# Shaping a minibinder against a Listeria protein

Target sequence: MEKHRFASPYAATLELFSLAVDHVYIGDPALDPLHFPFWQNLAFDNTVSLEAELADFVPTPIKKHLIQGDQNRMDDARDLIRLEKSRICFNTLLLAVRQTTSRPVGTITIDNQKYGRYSGEICITKVSLEANEKINCIGQIKPSYLDCLPYISAGQKIKLRFN

Starting binder: RIRIAVFGVRDTPDAAQVLILARVGDRRVRRPFELPRRPTPEEVRAWRYDPARQQLLDADGRVVADLRELQ

Folding the sequences together gives this model.
């Protein structure tokens, strides 16, 4: 029933790459125009693309950053993807505490003003984590892409697409 | 070493066309290649890359695709 979903073969390809399989047959008909750019980003730029939703209150510069791309930090965390450039870009925003709810798998978060000089880091949860008053939930990776998250290893470049 | 993504495009009884996406140095390869038949996923995984010739080779050392031909 899911054999024509784009995200399932995409996650399977990421799994194979994580196992040092360099040559992957995706088959046909994987070449729909909506998702072909994700294959190009992966093949040409080693960049994983994920579909997501972002809350309406999120400032435009943060949304643009996620569309343009970032990478998981080289000191990889088991439970989190932490976007390497995000704190440097956003630590001066000192975001108000907002939506500090629990963080199910695939939650997109940003550290709020309670983190002080460390505020502004954007993360994506790989596991469910409890709420933290220093961490704003700002969005969610779409459910069909959650299977990709385990394969976002140290230094992996990622981009998000909204809608 | 390089990473490639291979897609089936068209089959006939005597041939198969695949599309290969790969980055070779600064070049983006996005081209169809004709094969005697559609490869299995296992066959594609076993292809080897010869960086000196920029060629993909099958398990028998036969050239599957020559990635040197550019624009």
């Amino acid at each position: 029933m899911e054999k024509h979903r784009f995200a399932s073969p995409y996650a399977a390809t990421l799994e194979l790459f994580s196992l040092a399989v360099d040559h992957v047959y995706i088959g046909d008909p994987a070449l729909d125009p909506l998702h072909f750019p994700f294959w190009q980003n992966l093949a040409f730029d080693n960049t994983v693309s994920l579909e997501a939703e972002l809350a309406d209150f999120v400032p435009t510069p943060i949304k643009k950053h996620l569309i343009q791309g970032d990478q998981n930090r080289m000191d990889d965390a088991r439970d989190l993807i932490r976007l390497e450039k995000s704190r440097i870009c956003f630590n001066t925003l000192l975001l108000a505490v907002r939506q500090t709810t629990s963080r199910p798998v695939g939650t997109i978060t940003i550290d709020n003003q309670k983190y002080g000089r460390y505020s502004g880091e954007i993360c994506i949860t790989k596991v469910s984590l409890e709420a933290n008053e220093k961490i704003n939930c700002i969005g969610q990776i779409k459910p069909s892409y959650l299977d990709c998250l385990p394969y976002i290893s140290a230094g992996q470049k990622i981009k998000l697409r909204f809608n | 070493r390089i990473r490639i993504a291979v897609f089936g495009v068209r089959d006939t009884p005597d041939a198969a066309q695949v599309l290969i996406l790969a980055r070779v140095g600064d070049r983006r390869v996005r081209r169809p290649f004709e094969l005697p038949r559609r490869p299995t996923p296992e066959e594609v995984r076993a292809w080897r890359y010869d960086p000196a010739r920029q060629q993909l080779l099958d398990a028998d050392g036969r050239v599957v695709a020559d990635l040197r031909e550019l624009q």

The target was a Listeria protein containing a 6-phospho-N-acetylmuramidase C-terminal domain, and the binder had 71 residues. The binder's first strand paired with the target's backbone from Asp22 to Ile26. On one side, its sheet met a target helix bearing Phe36, Trp39 and Phe44. On the other, its helix and nearby loops covered the target's His23 and Tyr25.

Every structure and outcome here came from a prediction model, with nothing measured at the bench. Each step made swaps in the running best, initially the starting binder, and was judged against it. Swapped residues always belong to the binder.

## The sheet and its surroundings

The first step put asparagine in place of Val6 and isoleucine in place of Leu21. Val6 had paired with the target's backbone and rested on its Tyr25, while Leu21 had nestled among its Phe36, Trp39, Gln40 and Phe44. Predicted affinity was far lower, and the model could not place the binder reliably. Asparagine may have been too polar, or isoleucine branched too near the backbone.

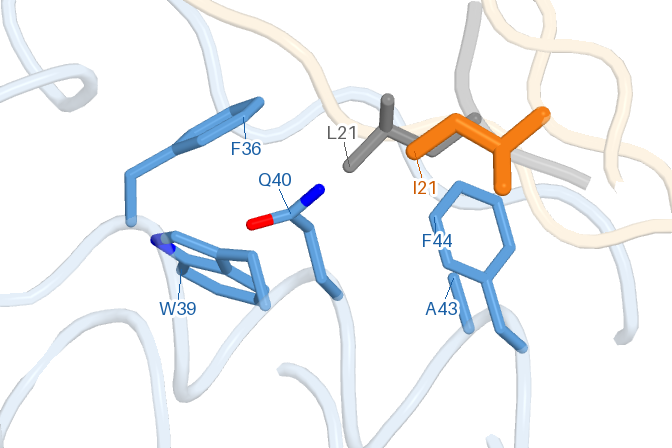
Isoleucine in place of Leu21, overlaid on the earlier pose near Phe36, Trp39 and Phe44, with the old side chain gray, the new one orange and target residues blue. Here and below, any dashes link polar atoms that lie close in one sampled model; the description keeps to bonds found in a majority of the models.

Next came leucine in place of Arg1, which had grazed the target's Asp22, and proline in place of Leu56, which had no lasting target contact. This variant was predicted to bind much worse and had no dependable pose. Proline lacks a backbone NH, so it may have disrupted the binder's own strand.

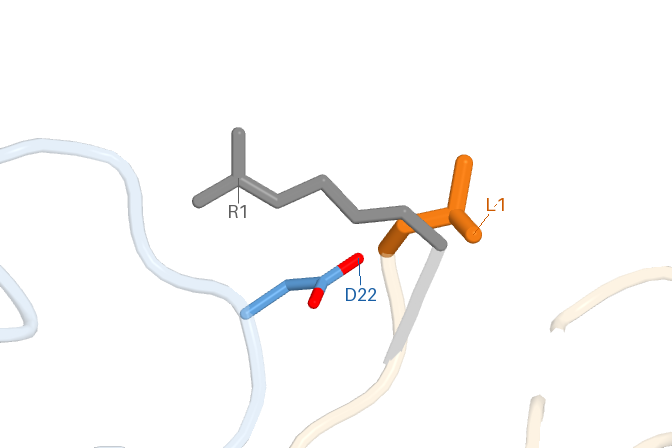
Leucine in place of Arg1, beside target Asp22.

Lysine in place of Arg1, again beside the target's Asp22, came with glutamine in place of Phe7, whose ring had lain against the target's Ile26, Ala30, Leu31 and Trp39. The result was far inferior by the score, its position uncertain. Lysine kept the charge, so the likelier cause was a polar amide in a greasy hollow.

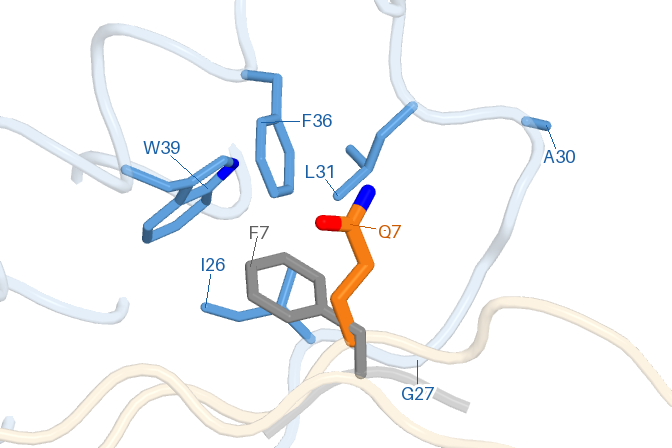
Glutamine in place of Phe7, among target Ile26, Leu31, Phe36 and Trp39.

The following step tried tryptophan in place of Leu19 and leucine in place of Tyr49. Leu19 had touched the target's Leu31 and Phe36, and Tyr49 had skimmed its His23. Binding was predicted to be much weaker, and no clear complex emerged. Tryptophan may have crowded the site, or the binder may have needed Tyr49 internally.

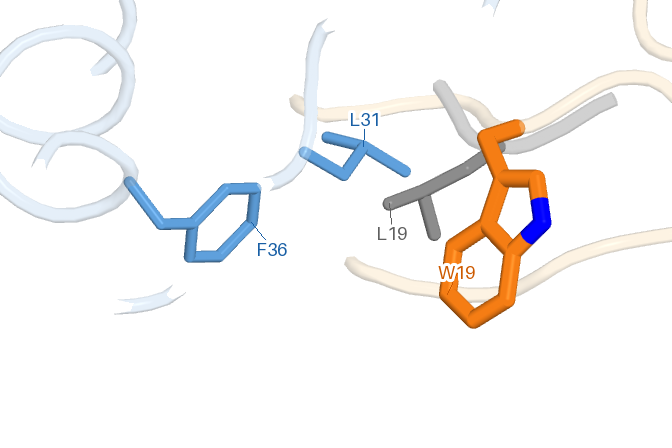
Tryptophan in place of Leu19, overlaid on the earlier pose near target Leu31 and Phe36.

Serine in place of Leu21, the residue amid the target's aromatic rings, was paired with glutamate in place of Leu56, away from the interface. Predicted affinity was far lower, with no trustworthy pose. Small, polar serine probably left those rings uncovered, although glutamate could also have unsettled the fold.

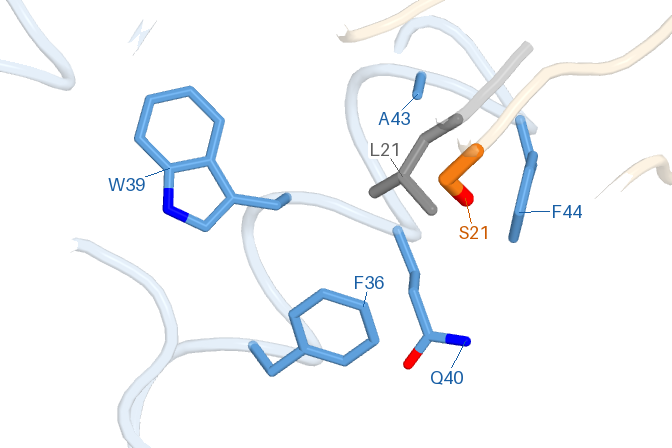
Serine in place of Leu21, overlaid on the earlier pose near target Phe36, Trp39 and Phe44.

Then came valine in place of Ile4 and glutamate in place of Arg23. Ile4 had paired with the target's backbone and touched its His23. Arg23 had leaned on the target's Phe44, hydrogen-bonded to that residue's backbone and formed a salt bridge with Asp45. The design was predicted to bind far worse, and its docking was unresolved. Setting one negative charge against another was the more obvious suspect.

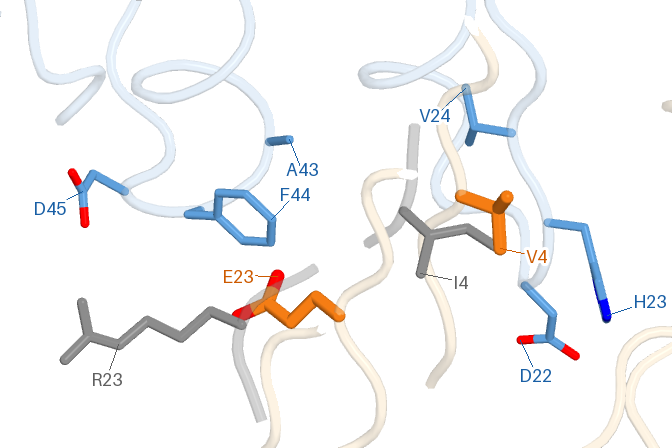
Valine in place of Ile4 and glutamate in place of Arg23, with target His23, Phe44 and Asp45.

Another step put phenylalanine in place of Arg30, which had lain on the target's Phe36, and methionine in place of Leu56, outside the site. It was greatly inferior by the score and found no reliable pose. The contacts did not explain this, though Leu56 had now changed in several such losses and may have supported the fold.

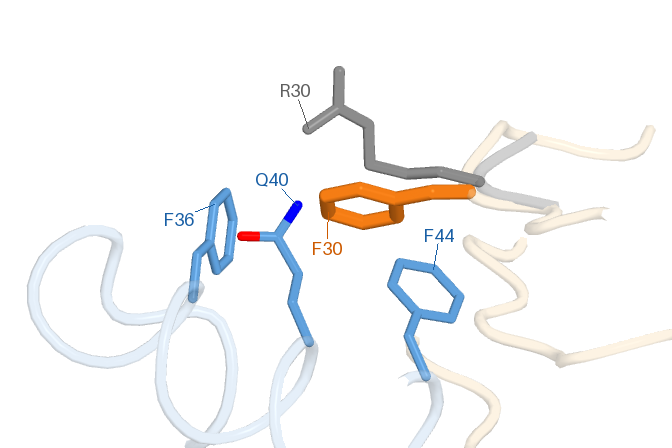
Phenylalanine in place of Arg30, near target Phe36, Gln40 and Phe44.

## Along the target's strand

Tyrosine in place of Ile4, next to the target's His23, accompanied threonine in place of Val44, which had covered the target's His23, Val24 and Tyr25. This pair was predicted to bind much more weakly, with the arrangement left in doubt. A bulky ring or a buried hydroxyl could each have disturbed the packing around the paired strands.

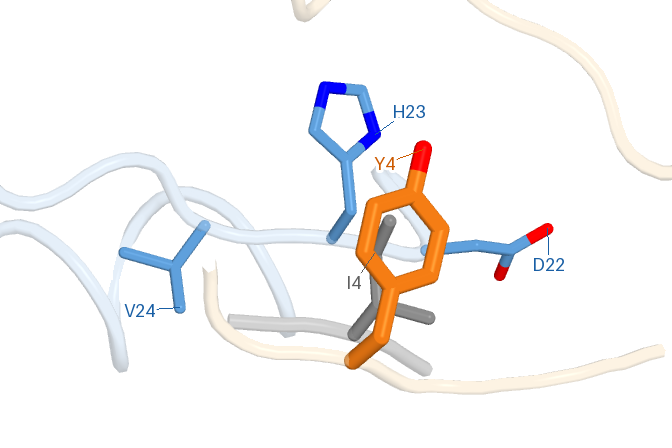
Tyrosine in place of Ile4, beside target Asp22, His23 and Val24.

The next swaps were leucine in place of Val6, over the target's Tyr25, and asparagine in place of Arg30, against its Phe36. Predicted affinity was higher, and this became the running best. Leu6 retained the backbone hydrogen bonds to the target's Val24 and Ile26 and the contact with Tyr25, while Asn30 touched the target's Phe44 instead of Phe36. Leucine may have filled the space more fully, but neither swap was tested alone.

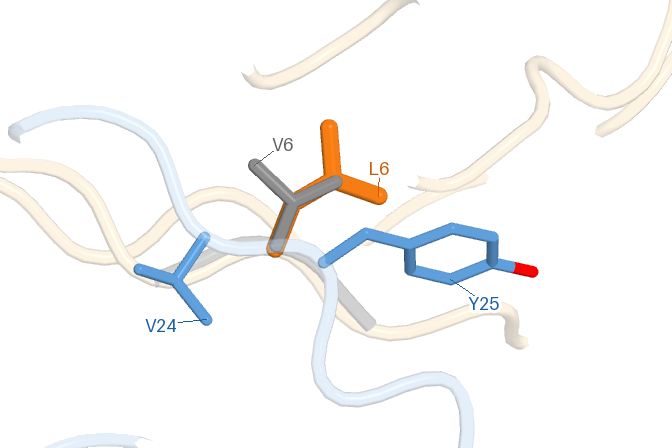
Leucine in place of Val6, with target Val24 and Tyr25.

With Leu6 and Asn30 carried forward, proline in place of Ala22 was combined with alanine in place of Pro41. Ala22 had lightly brushed the target's Ala43 and Phe44, and Pro41 had sat on its Tyr25. The variant was far inferior by the score and could not be placed with confidence. Proline may have broken the binder's sheet, while alanine offered the tyrosine less surface.

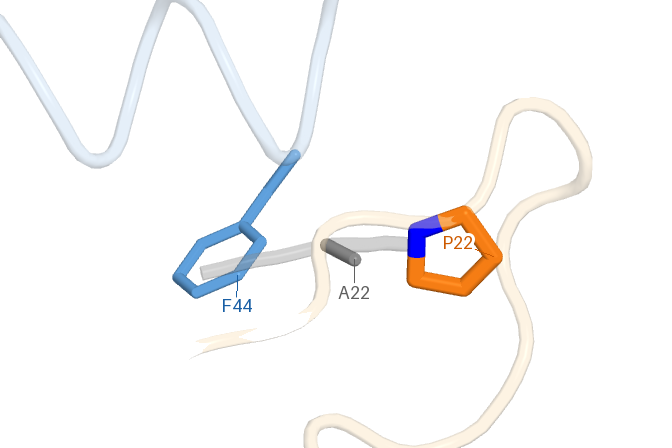
Proline in place of Ala22, overlaid on the earlier pose near target Phe44.

Serine in place of Leu6 came with phenylalanine in place of Gly8. Leu6 had lain along the target's strand and its Tyr25, and Gly8 had just reached its Tyr25, Gly27 and Asp28. Much weaker binding was predicted, without a settled pose. Serine, like asparagine earlier, probably covered Tyr25 poorly, and there may have been no room for a ring at position 8.

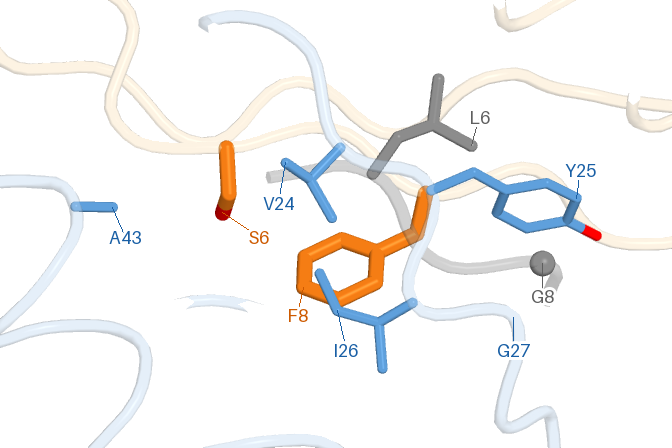
Serine in place of Leu6 and phenylalanine in place of Gly8, overlaid on the earlier pose near target Tyr25, Ile26 and Gly27.

Then there was tryptophan in place of Arg38, which had rested on and hydrogen-bonded to the target's Tyr25, and serine in place of Pro39, at the fringe of that ring. Predicted affinity was much lower, and the pose was uncertain. Tryptophan probably could not reproduce arginine's polar reach, and losing proline may have loosened the loop.

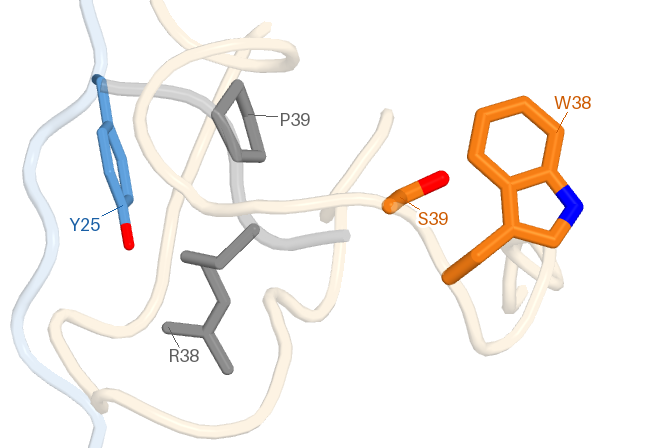
Tryptophan in place of Arg38 and serine in place of Pro39, overlaid on the earlier pose near target Tyr25.

## Facing the target's helices

Leucine in place of Phe7, which had touched the target's Ile26, Leu31 and Trp39, was tried with alanine in place of Tyr49, at the edge of its His23. The design was predicted to bind far worse and gave no convincing complex. Hydrophobicity alone may not have sufficed at position 7, but Tyr49 had also changed in an earlier loss.

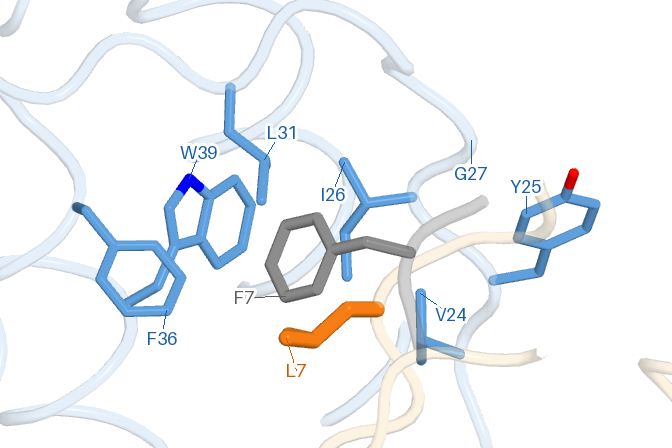
Leucine in place of Phe7, overlaid on the earlier pose near target Ile26, Leu31 and Trp39.

The next step used phenylalanine in place of Ile2 and methionine in place of Ala22. Both old residues had been marginal, Ile2 near the target's Asp22 and His23, and Ala22 near its Ala43 and Phe44. By the score, the result was far inferior. The new side chains only grazed the target's Asp22 and Phe44, respectively. The binder's Leu19 gained contact with the target's Leu31, but Leu21 lost the target's Gln40 and Asn30 lost its Phe44. The extra bulk may have shifted the sheet.

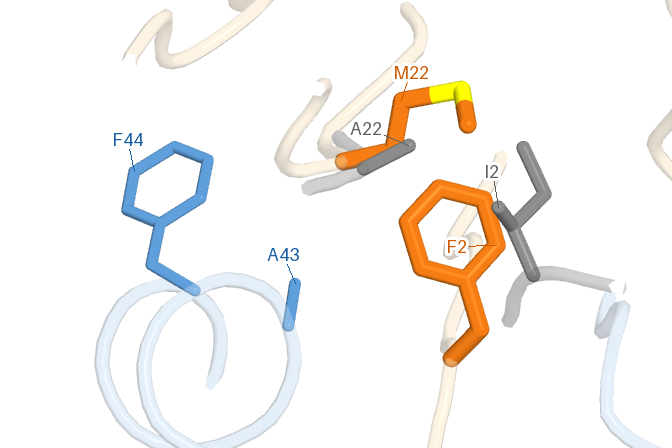
Phenylalanine in place of Ile2 and methionine in place of Ala22, with target Ala43 and Phe44.

Valine in place of Ile2, still at that margin, came with leucine in place of Ala5, which had touched the target's Ile26. This design was predicted to bind more tightly and became the running best. Val2 stayed peripheral, whereas Leu5 reached the target's Phe17, Trp39 and Ala43. Contacts also shifted around the target's His23, and the binder's Arg3 and Arg38 lost some packing. Filling a hydrophobic space that alanine had left open was the likeliest benefit, though that swap was not isolated.

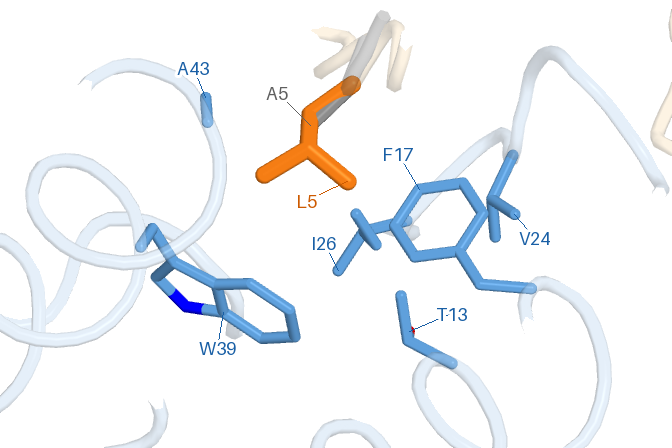
Leucine in place of Ala5, among target Phe17, Ile26, Trp39 and Ala43.

With Val2 and Leu5 retained, the next step put alanine in place of Val2, close to the target's Asp22, and arginine in place of Leu21, within its aromatic patch. Predicted affinity was far lower, and no reliable pose remained. Burying a charge was probably costly. Taken with isoleucine and serine, this suggested that both leucine's shape and its nonpolar character mattered.

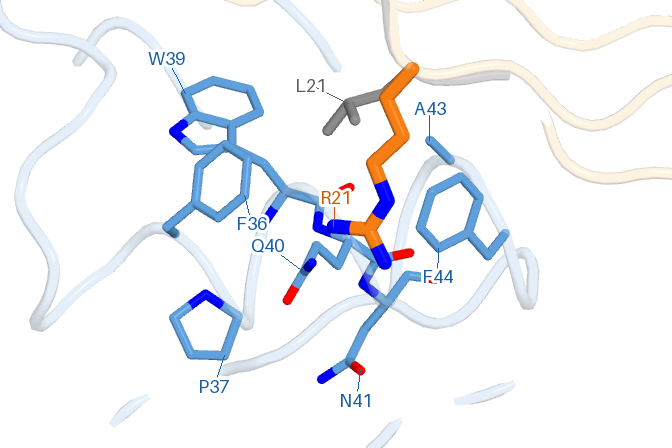
Arginine in place of Leu21, overlaid on the earlier pose near target Phe36, Trp39, Gln40 and Phe44.

## The rim and the patches within it

Alanine in place of Glu42 and asparagine in place of Gln71 altered residues with no persistent target contact. The variant was superior by the score and took over as the running best. Neither new residue engaged the target. Elsewhere, the binder's Arg1 gained a salt bridge to the target's Asp22 and Arg3 packed there again, while Leu6 and Val44 lost interactions with the target's His23. Alanine may have steadied the binder's helix, but the contacts gave no direct explanation.

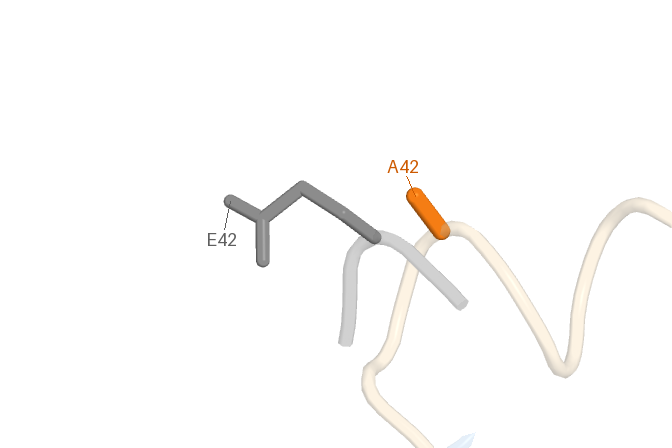
Alanine in place of Glu42, with no target residue near enough to draw.

On that design came proline in place of Arg28 and asparagine in place of Arg38. Arg28 had touched the target's Phe44 and formed a salt bridge with its Asp45, while Arg38 had engaged its Tyr25 and Asp28. The pair was predicted to bind much worse, with no clear placement. Losing these charge pairs probably hurt, and proline may have distorted the strand.

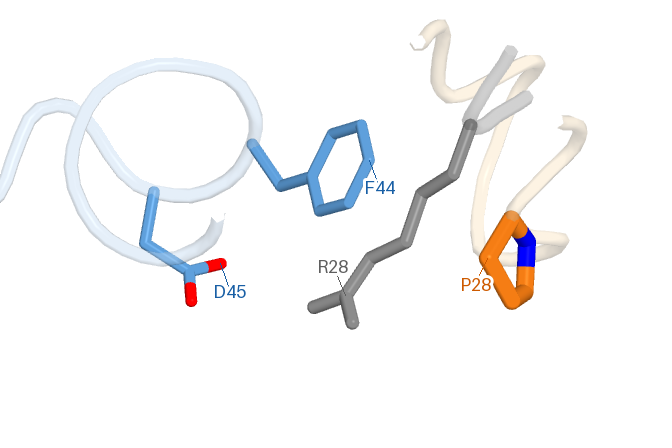
Proline in place of Arg28, overlaid on the earlier pose near target Phe44 and Asp45.

Alanine in place of Phe7 was joined by alanine in place of Val44. Phe7 had contacted the target's Ile26, Leu31, Phe36 and Trp39, and Val44 its His23, Val24 and Tyr25. Binding was predicted to be far weaker, and the pose was unresolved. The smaller side chains probably left gaps on both sides of the paired strands.

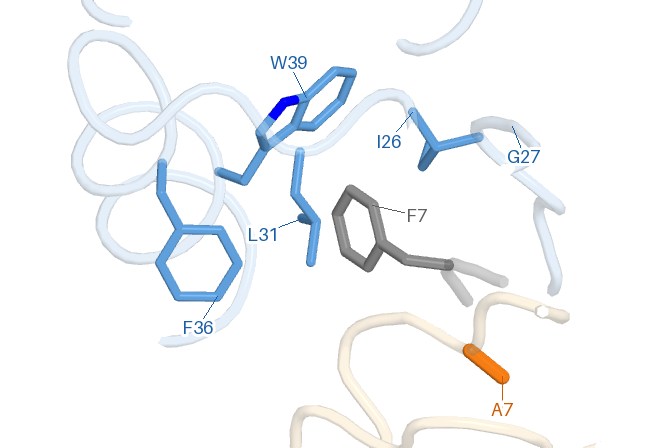
Alanine in place of Phe7, overlaid on the earlier pose near target Ile26, Leu31, Phe36 and Trp39.

## What this target wants

The best design overall carried Val2, Leu5, Leu6, Asn30, Ala42 and Asn71. It was predicted to bind far better than the starting binder, with a confidently modelled interface.

Final binder: RVRILLFGVRDTPDAAQVLILARVGDRRVNRPFELPRRPTPAEVRAWRYDPARQQLLDADGRVVADLRELN

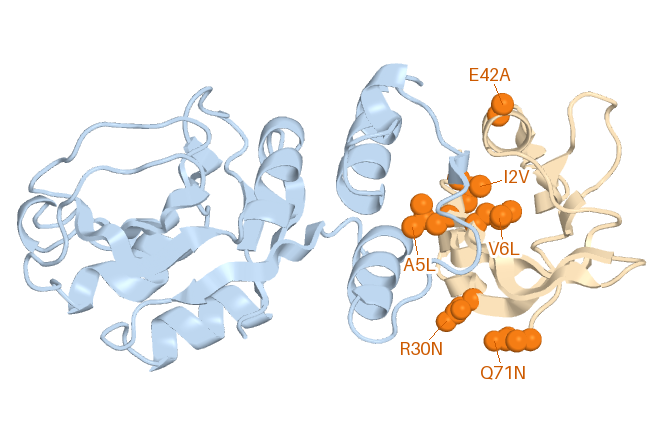
The whole final complex, with the target pale blue, the binder pale orange and side chains that differ from the start as orange spheres.

The predictions favored a binder strand whose positions 4 and 6 paired with the target's backbone from Asp22 to Ile26, with well-fitted nonpolar side chains on both faces. On one face, the binder's Leu5, Phe7 and Leu21 covered the patch formed by the target's Phe17, Ile26, Leu31, Phe36, Trp39 and Phe44. On the other, the binder's Ile4, Leu6, Pro41 and Val44 enclosed the target's His23 and Tyr25. Around the rim, the favored design had arginines facing the target's aspartates: Arg1 at Asp22, Arg38 at Asp28, and Arg23 and Arg28 at Asp45.

The predictions disfavored polar or undersized side chains in the hydrophobic patches, extra bulk at the margins, prolines in strands and loss of the arginines facing Asp28 and Asp45. They also counseled care with the binder's Tyr49 and Leu56, which may have supported the fold. Because the swaps came in pairs, each preference remains an inference.